# Fitting a minibinder to a bacterial HD/PDEase domain protein

The surface covered by this 65-residue minibinder lies on a bacterial HD/PDEase domain-containing protein. It consists of a helical stretch, a glycine-rich loop and the start of the next helix, flanked by two lysine-bearing segments from earlier in the chain.

Target sequence: MLSERFTAALTYATELHAKQVRKGSGVPYIAHLLGVTSIALEHGANEDEAIASLLHDAIEDQGGAATRAEIRQRFGENVTAIVDACTDADTTPKPPWKQRKQAYIAHIPTASPSVLLVSAADKLYNAQSILRDYRIVGETLWQRFQGGRTGTLWYYRALVDAFNKTKVTPLVEELERVVLELEMLTNHKK

Starting binder: QEELIEASKRKLRRLVENGYGYHEPEDLEEYNKIKSAWVEDGWVFIEFENPAYGIMEIPLDEVLQ

The predicted pose of the binder on its target:
């Protein structure tokens, strides 16, 4: 069951990301964090994993080392380790798009079960958001991403393949269904 | 061709300036270094001199705005 630690994490995440919006859509960022956490919980996340889901972008987006130290103090080493492993880049400026995505894919085979759960939940949420937005705005969606249509589809297919090589799960099966639908829809636009 | 490259640079600058998507101010230097651009099936494909950037794909009508 979830405790007051989770309530504190929810409050902290809400405050930390209060002025942040999703790139492209402009939706309040907390919607992403809540969505990822909901997916993780439905797939058996423990409290540390649920807290890490709420905070998975905190180090990357909201202050690097200072935020890492705050997470460690508030929620402990295990939560911090999961969030660190989910952090794509903590430097400014970030490495180029292709390098970051290739590095992320490469780390999946060595990721802990907790990191795999949170990461796959994050990618499912993002794939669902892309599919939803594609159905609303069509091909103009792709200008949102530095990788374009081809690079974005490559990335999500590569993620599915990497997750499945590590462990086949219902969560990754759902991710693959969403990616397949997106692939099918964009092929009709040829 | 040179006209398509210049239109692509203008579009990319607008995306950065408007805060749209994942286009950051730090990307502008590399966005000005387009190796090639071409049209295929209503899309503009943009290849950058820096190979660490992906090939960008933008609908032709969005580039020409």
């Amino acid at each position: 069951m979830l405790s007051e630690r989770f309530t504190a994490a929810l409050t902290y995440a809400t405050e930390l990301h209060a002025k942040q919006v999703r790139k492209g859509s402009g939706v309040p960022y907390i919607a992403h964090l809540l969505g990822v956490t909901s997916i993780a919980l439905e797939h058996g996340a423990n409290e540390d994993e649920a807290i890490a889901s709420l905070l998975h972008d905190a180090i990357e987006d909201q202050g690097g080392a200072a935020t890492r130290a705050e997470i460690r103090q508030r929620f402990g080493e295990n939560v911090t380790a999961i969030v660190d492993a989910c952090t794509d880049a903590d430097t400014t400026p970030k490495p180029p798009w292709k390098q970051r995505k290739q590095a992320y894919i490469a780390h999946i085979p060595t990721a802990s079960p907790s990191v795999l759960l949170v990461s796959a939940a994050d990618k499912l949420y993002n794939a669902q958001s892309i599919l939803r937005d594609y159905r609303i705005v069509g091909e103009t969606l792709w200008q949102r991403f530095q990788g374009g249509r081809t690079g974005t589809l490559w990335y999500y297919r590569a993620l599915v393949d990497a997750f499945n090589k590590t462990k086949v799960t219902p969560l990754v099966e759902e991710l693959e269904r969403v990616v397949l639908e997106l692939e099918m829809l964009t092929n009709h636009k040829k | 061709q040179e006209e398509l490259i210049e239109a692509s640079k203008r579009k990319l600058r607008r995306l950065v300036e408007n805060g749209y998507g994942y286009h950051e101010p730090e990307d502008l230097e590399e966005y000005n270094k387009i190796k090639s651009a071409w049209v295929e099936d209503g899309w503009v494909f943009i290849e950058f001199e820096n190979p660490a950037y992906g090939i960008m794909e933008i609908p032709l009508d969005e580039v020409l705005q």

All structures and binding outcomes here are computational predictions, and none was measured in an assay. Each round made one or two mutations in the binder, starting from the best design so far, and compared the result with that design.

## The binder's loop and strands

Round 1 changed tyrosine 53 to glutamine, in a binder loop where the aromatic ring had rested against the target's Pro96. Computed binding went down sharply, and the mutation was dropped. The variant had no reliable placement on the target, so the loss of ring-against-proline packing is only a possible explanation.

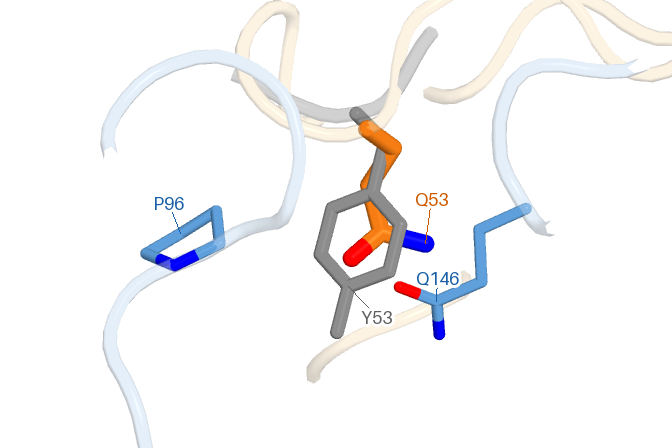
Tyrosine 53 to glutamine, overlaid on the earlier design's pose near target Pro96 and Gln146, with the old side chain gray, the new one orange and target residues blue. Only one of the repeated predictions is pictured each time, with dashes for its possible hydrogen bonds; the discussion ignores those that don't recur across predictions.

Round 2 paired tyrosine 31 to phenylalanine with glutamate 57 to glutamine. Tyr31, in the binder's second helix, had hydrogen-bonded to target Gln146. Glu57, on the third strand, had formed a salt bridge with target Arg149 and hydrogen bonds with Thr150. The pair was expected to hurt and was not kept. No dependable pose emerged, and either the missing hydroxyl or the missing charge could have been responsible.

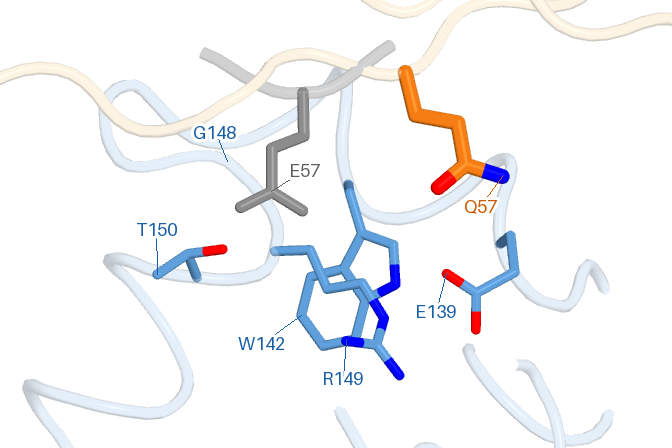
Glutamate 57 to glutamine, beside target Trp142, Arg149 and Thr150.

Round 3 combined tyrosine 53 to glutamine, again removing the ring beside target Pro96, with glutamate 62 to valine. Glu62, in the binder's third helix, had lain against target Thr140 and Gln143. Computed binding went up greatly, and both mutations were carried forward.

Val62 kept the same neighbors, while Gln53 hydrogen-bonded to the backbone of target Trp97. Binder Ala52 and Glu57 gained backbone bonds to target Gln99 and Arg149, respectively, and binder Ile58 met target Trp142, although some contacts with target Gln146 were lost. Only the valine distinguished this variant from round 1, so it made the difference when Gln53 was present. It may have spared the interface the cost of partly burying a charge.

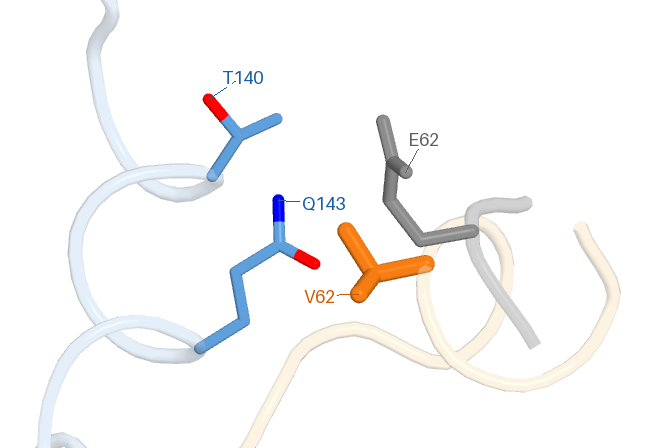
Glutamate 62 to valine, next to target Thr140 and Gln143.

Round 4 changed glutamate 24 to tryptophan and tryptophan 43 to arginine. The binder's loop residue Glu24 had formed a salt bridge with target Lys23, and Trp43, on its second strand, had covered target Glu139, Trp142 and Arg149. The combination was predicted to destabilize the complex severely and was discarded. It could not be placed with confidence. Losing the salt bridge or bringing a positive charge near Arg149 might have contributed.

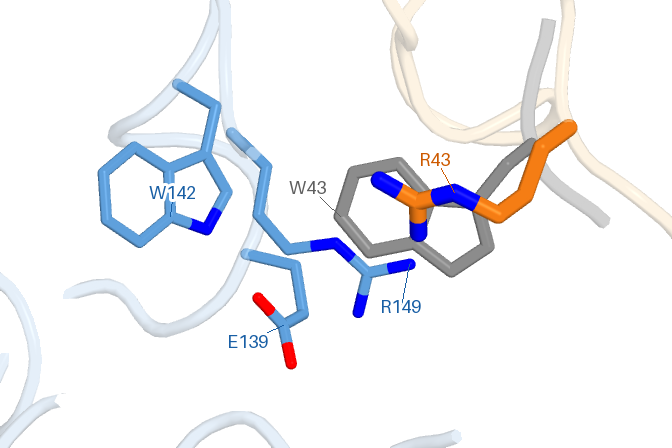
Tryptophan 43 to arginine, superimposed on the earlier design's pose by target Glu139, Trp142 and Arg149.

Round 5 tried aspartate 27 to leucine with glutamine 53 to glutamate. Asp27, in the binder's second helix, had only grazed target Gln146, while Gln53 had bonded to the backbone of target Trp97. The pair was computed to be highly unfavorable and was left behind. No trustworthy pose showed why. Glutamate cannot donate a side-chain hydrogen bond as glutamine can, but the leucine could equally have been the cause.

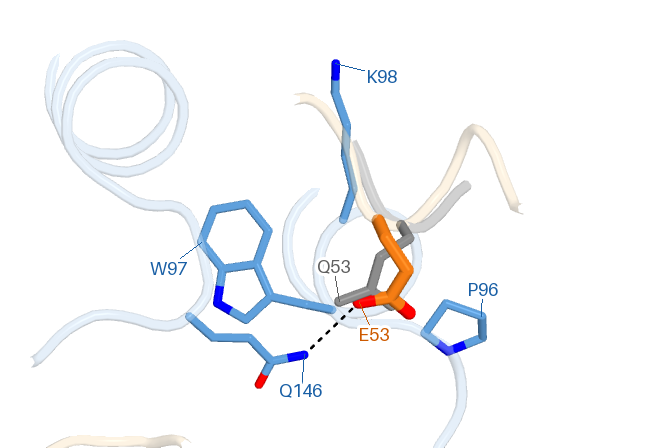
Glutamine 53 to glutamate, with target Pro96, Trp97, Lys98 and Gln146.

## Around the target's Gln146 loop

Round 6 changed tyrosine 22 to glutamate. This binder loop residue had leaned on target Lys23, Arg144 and Phe145, with its backbone bonded to Arg144 and Gln146. The mutation was predicted to stabilize the complex and joined the best design so far.

Glu22 kept the backbone bonds and the Phe145 contact. Elsewhere, binder His23 and Tyr31 settled against target Gln146, and binder Glu26 reached target Lys94. An acid may suit this positively charged neighborhood, although Glu22 formed no salt bridge.

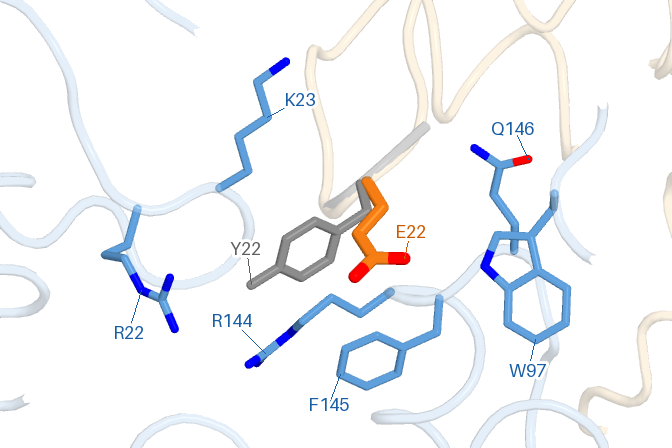
Tyrosine 22 to glutamate, among target Lys23, Arg144, Phe145 and Gln146.

In round 7, the mutation was methionine 56 to isoleucine, at a third-strand position that had touched target Gln146. Computed binding fell steeply, so methionine stayed. Ile56 contacted both Gln146 and neighboring Gly147, but binder Gln53 lost a hydrogen bond to Gln146, binder Tyr31 lost its packing there, and binder Glu57 lost its bond to the backbone of target Thr150. A side chain branched close to the backbone may have disturbed a fit that flexible methionine allowed.

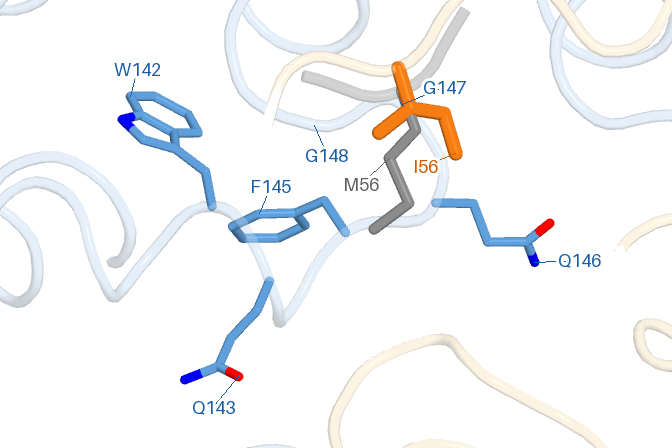
Methionine 56 to isoleucine, alongside target Gln146, Gly147 and Gly148.

Round 8 changed histidine 23 to asparagine. The binder's loop histidine had hydrogen-bonded to the backbone of target Gln143 and pressed against Gln146. The swap was expected to hurt considerably and was not adopted. Asparagine preserved the hydrogen bond but lost the Gln146 contact, suggesting that the ring's packing mattered as well.

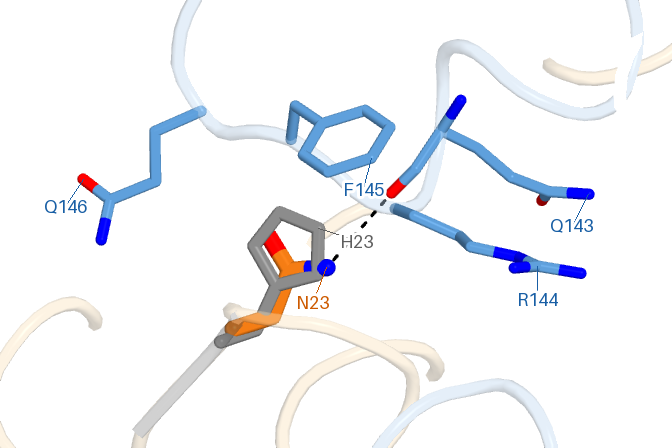
Histidine 23 to asparagine, facing target Gln143, Arg144, Phe145 and Gln146.

Round 9 took glutamine 53 to serine. At this stage, Gln53 had hydrogen bonds to both the target's Trp97 backbone and Gln146. The change was computed to be strongly unfavorable, and glutamine remained. Serine merely brushed target Pro96, Trp97 and Lys98, and the backbone of binder Glu22 lost its bond to Gln146. Serine was probably too short to bridge the two target segments.

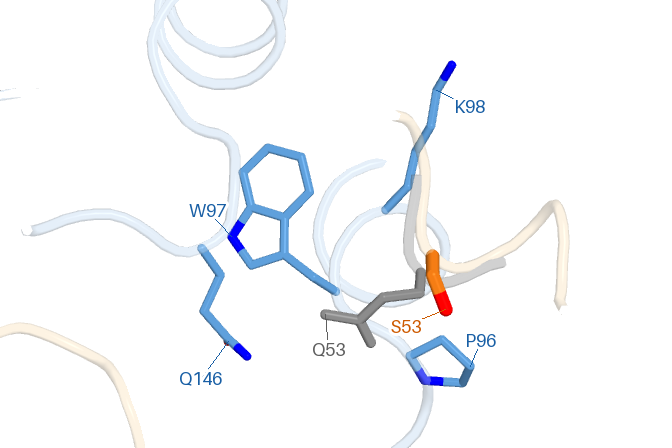
Glutamine 53 to serine, near target Pro96, Trp97, Lys98 and Gln146.

## Beside the target's Arg149 and Thr150

Round 10 joined glutamate 22 to aspartate with glutamate 57 to phenylalanine. Glu22 had lain along target Arg144, Phe145 and Gln146, while Glu57 had held the salt bridge to target Arg149 and hydrogen bonds to Thr150. Computed binding went far down, and neither mutation was retained. No convincing arrangement of the complex was found. Phenylalanine cannot make the acid's polar bonds, but its effect could not be separated from that of shortening residue 22.

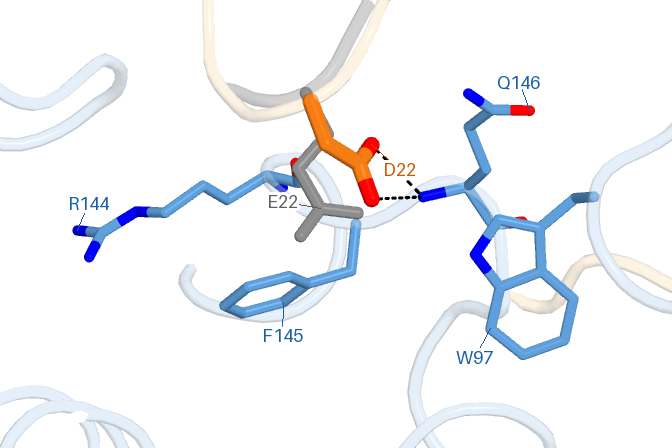
Glutamate 22 to aspartate, by target Trp97, Arg144, Phe145 and Gln146.

Round 11 changed glutamate 57 to aspartate, shortening the acid that had engaged target Arg149 and Thr150. This was computed to be favorable and was carried forward. Asp57 kept the salt bridge and existing hydrogen bonds, added a bond to the Arg149 backbone and nestled against Thr150. The shorter side chain apparently positioned its charge better at the start of this target helix, where backbone NH groups typically welcome an acid.

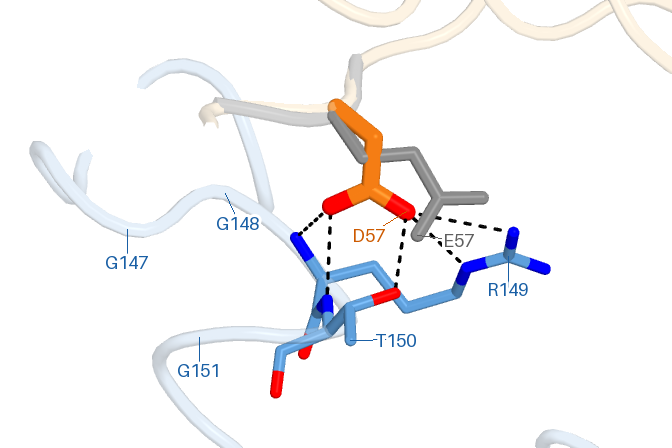
Glutamate 57 to aspartate, with target Gly148, Arg149, Thr150 and Gly151.

Round 12 tried tryptophan 43 to valine, removing the broad ring that had covered target Glu139, Trp142 and Arg149. Computed binding was essentially unchanged, and tryptophan stayed. Val43 made no consistent target contact, and binder Asp57 lost its salt bridge, while binder Glu26 gained one with target Lys94. Either these changes offset each other or the ring contributed less than its size suggested.

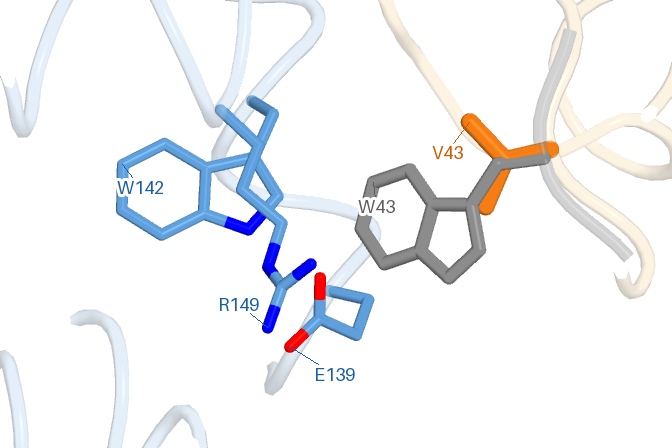
Tryptophan 43 to valine, opposite target Glu139, Trp142 and Arg149.

## The binder's second and third helices

Round 13 changed aspartate 27 to glutamate. By then, Asp27 had formed a hydrogen bond with target Gln146. The longer acid was expected neither to help nor to hurt appreciably, and it was not kept. Glu27 rested against Gln146 without that bond, which suggests the bond was replaceable.

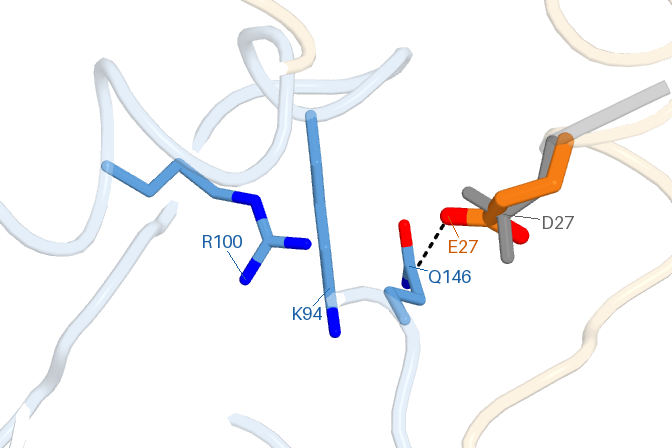
Aspartate 27 to glutamate, near target Lys94, Arg100 and Gln146.

Round 14 took valine 62 to leucine, where the binder met target Thr140 and Gln143. The predicted stability of the complex stayed about level, so valine remained. Leucine touched the same residues, consistent with a site that accepts nonpolar side chains of somewhat different sizes.

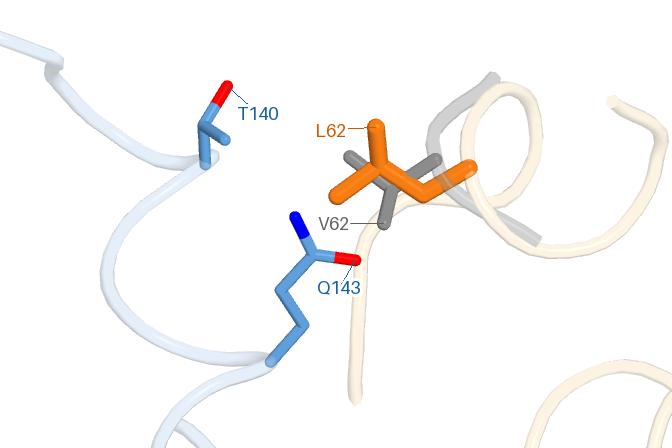
Valine 62 to leucine, against target Thr140 and Gln143.

## The target's Arg149 and Lys23

Round 15 changed aspartate 57 to threonine. Asp57 had engaged target Arg149 and Thr150 through packing, hydrogen bonds and the arginine salt bridge. The mutation was predicted to destabilize the complex and was set aside. Thr57 retained only the backbone pairing with Arg149 and a hydrogen bond to Thr150. Since round 12 had lost the salt bridge at little cost, the wider network around the carboxylate probably mattered too.

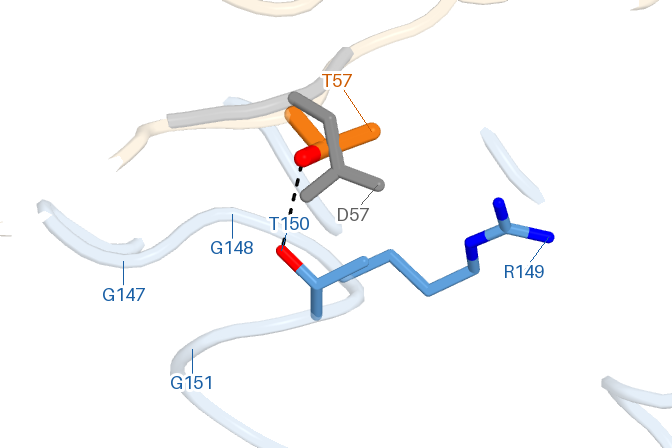
Aspartate 57 to threonine, beside target Gly148, Arg149, Thr150 and Gly151.

Round 16 changed glutamate 24 to glutamine, neutralizing the binder's salt-bridge partner for target Lys23. Computed binding hardly moved, and glutamate was retained. Gln24 made only glancing contact with Lys23, and binder Glu22 lost its backbone bond to target Gln146. The salt bridge seemed to add little, as is common where water competes for the charges.

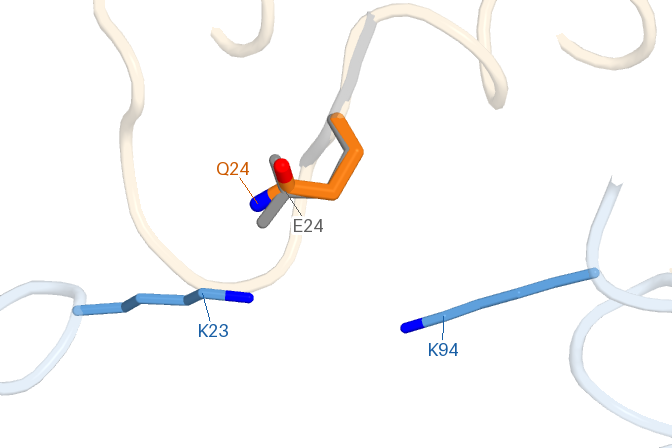
Glutamate 24 to glutamine, with target Lys23 and Lys94.

## The whole interface

The best design overall came from round 11, with computed binding far above that of the start. It carried tyrosine 22 to glutamate, tyrosine 53 to glutamine, glutamate 57 to aspartate and glutamate 62 to valine, and its interface was predicted with confidence.

Its sequence: QEELIEASKRKLRRLVENGYGEHEPEDLEEYNKIKSAWVEDGWVFIEFENPAQGIMDIPLDVVLQ

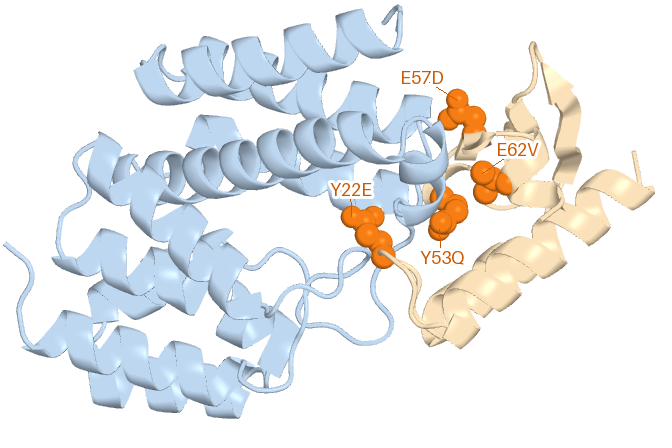
The whole final complex, with the target pale blue, the binder pale orange and side chains that differ from the start as orange spheres.

The predictions favor a binder that hydrogen-bonds to the target's backbone, from Gln143 to Thr150 and from Trp97 to Gln99, while surrounding Gln146. At binder position 57 they favor a short acid, with aspartate ahead of both glutamate and threonine. At position 62 they favor a nonpolar side chain, either valine or leucine. Position 53 suits glutamine, long enough to link target Trp97 and Gln146, but that preference depends on context: with glutamate at 62, tyrosine was computed to be far better.

Along the target's Gln146 loop, the predictions favor glutamate over tyrosine at binder position 22, a histidine ring at 23 and flexible methionine at 56. Binder positions 24, 27 and 43 appear more forgiving, having tolerated glutamine, glutamate and valine, respectively.

The changes to avoid, by these predictions, are asparagine at 23, serine at 53, isoleucine at 56, threonine at 57 and glutamate at 62 alongside Gln53. The unfavorable pairs also call for caution, though none singles out one mutation. Across this surface, the predictions favor side chains whose length and shape preserve the surrounding hydrogen bonds and packing.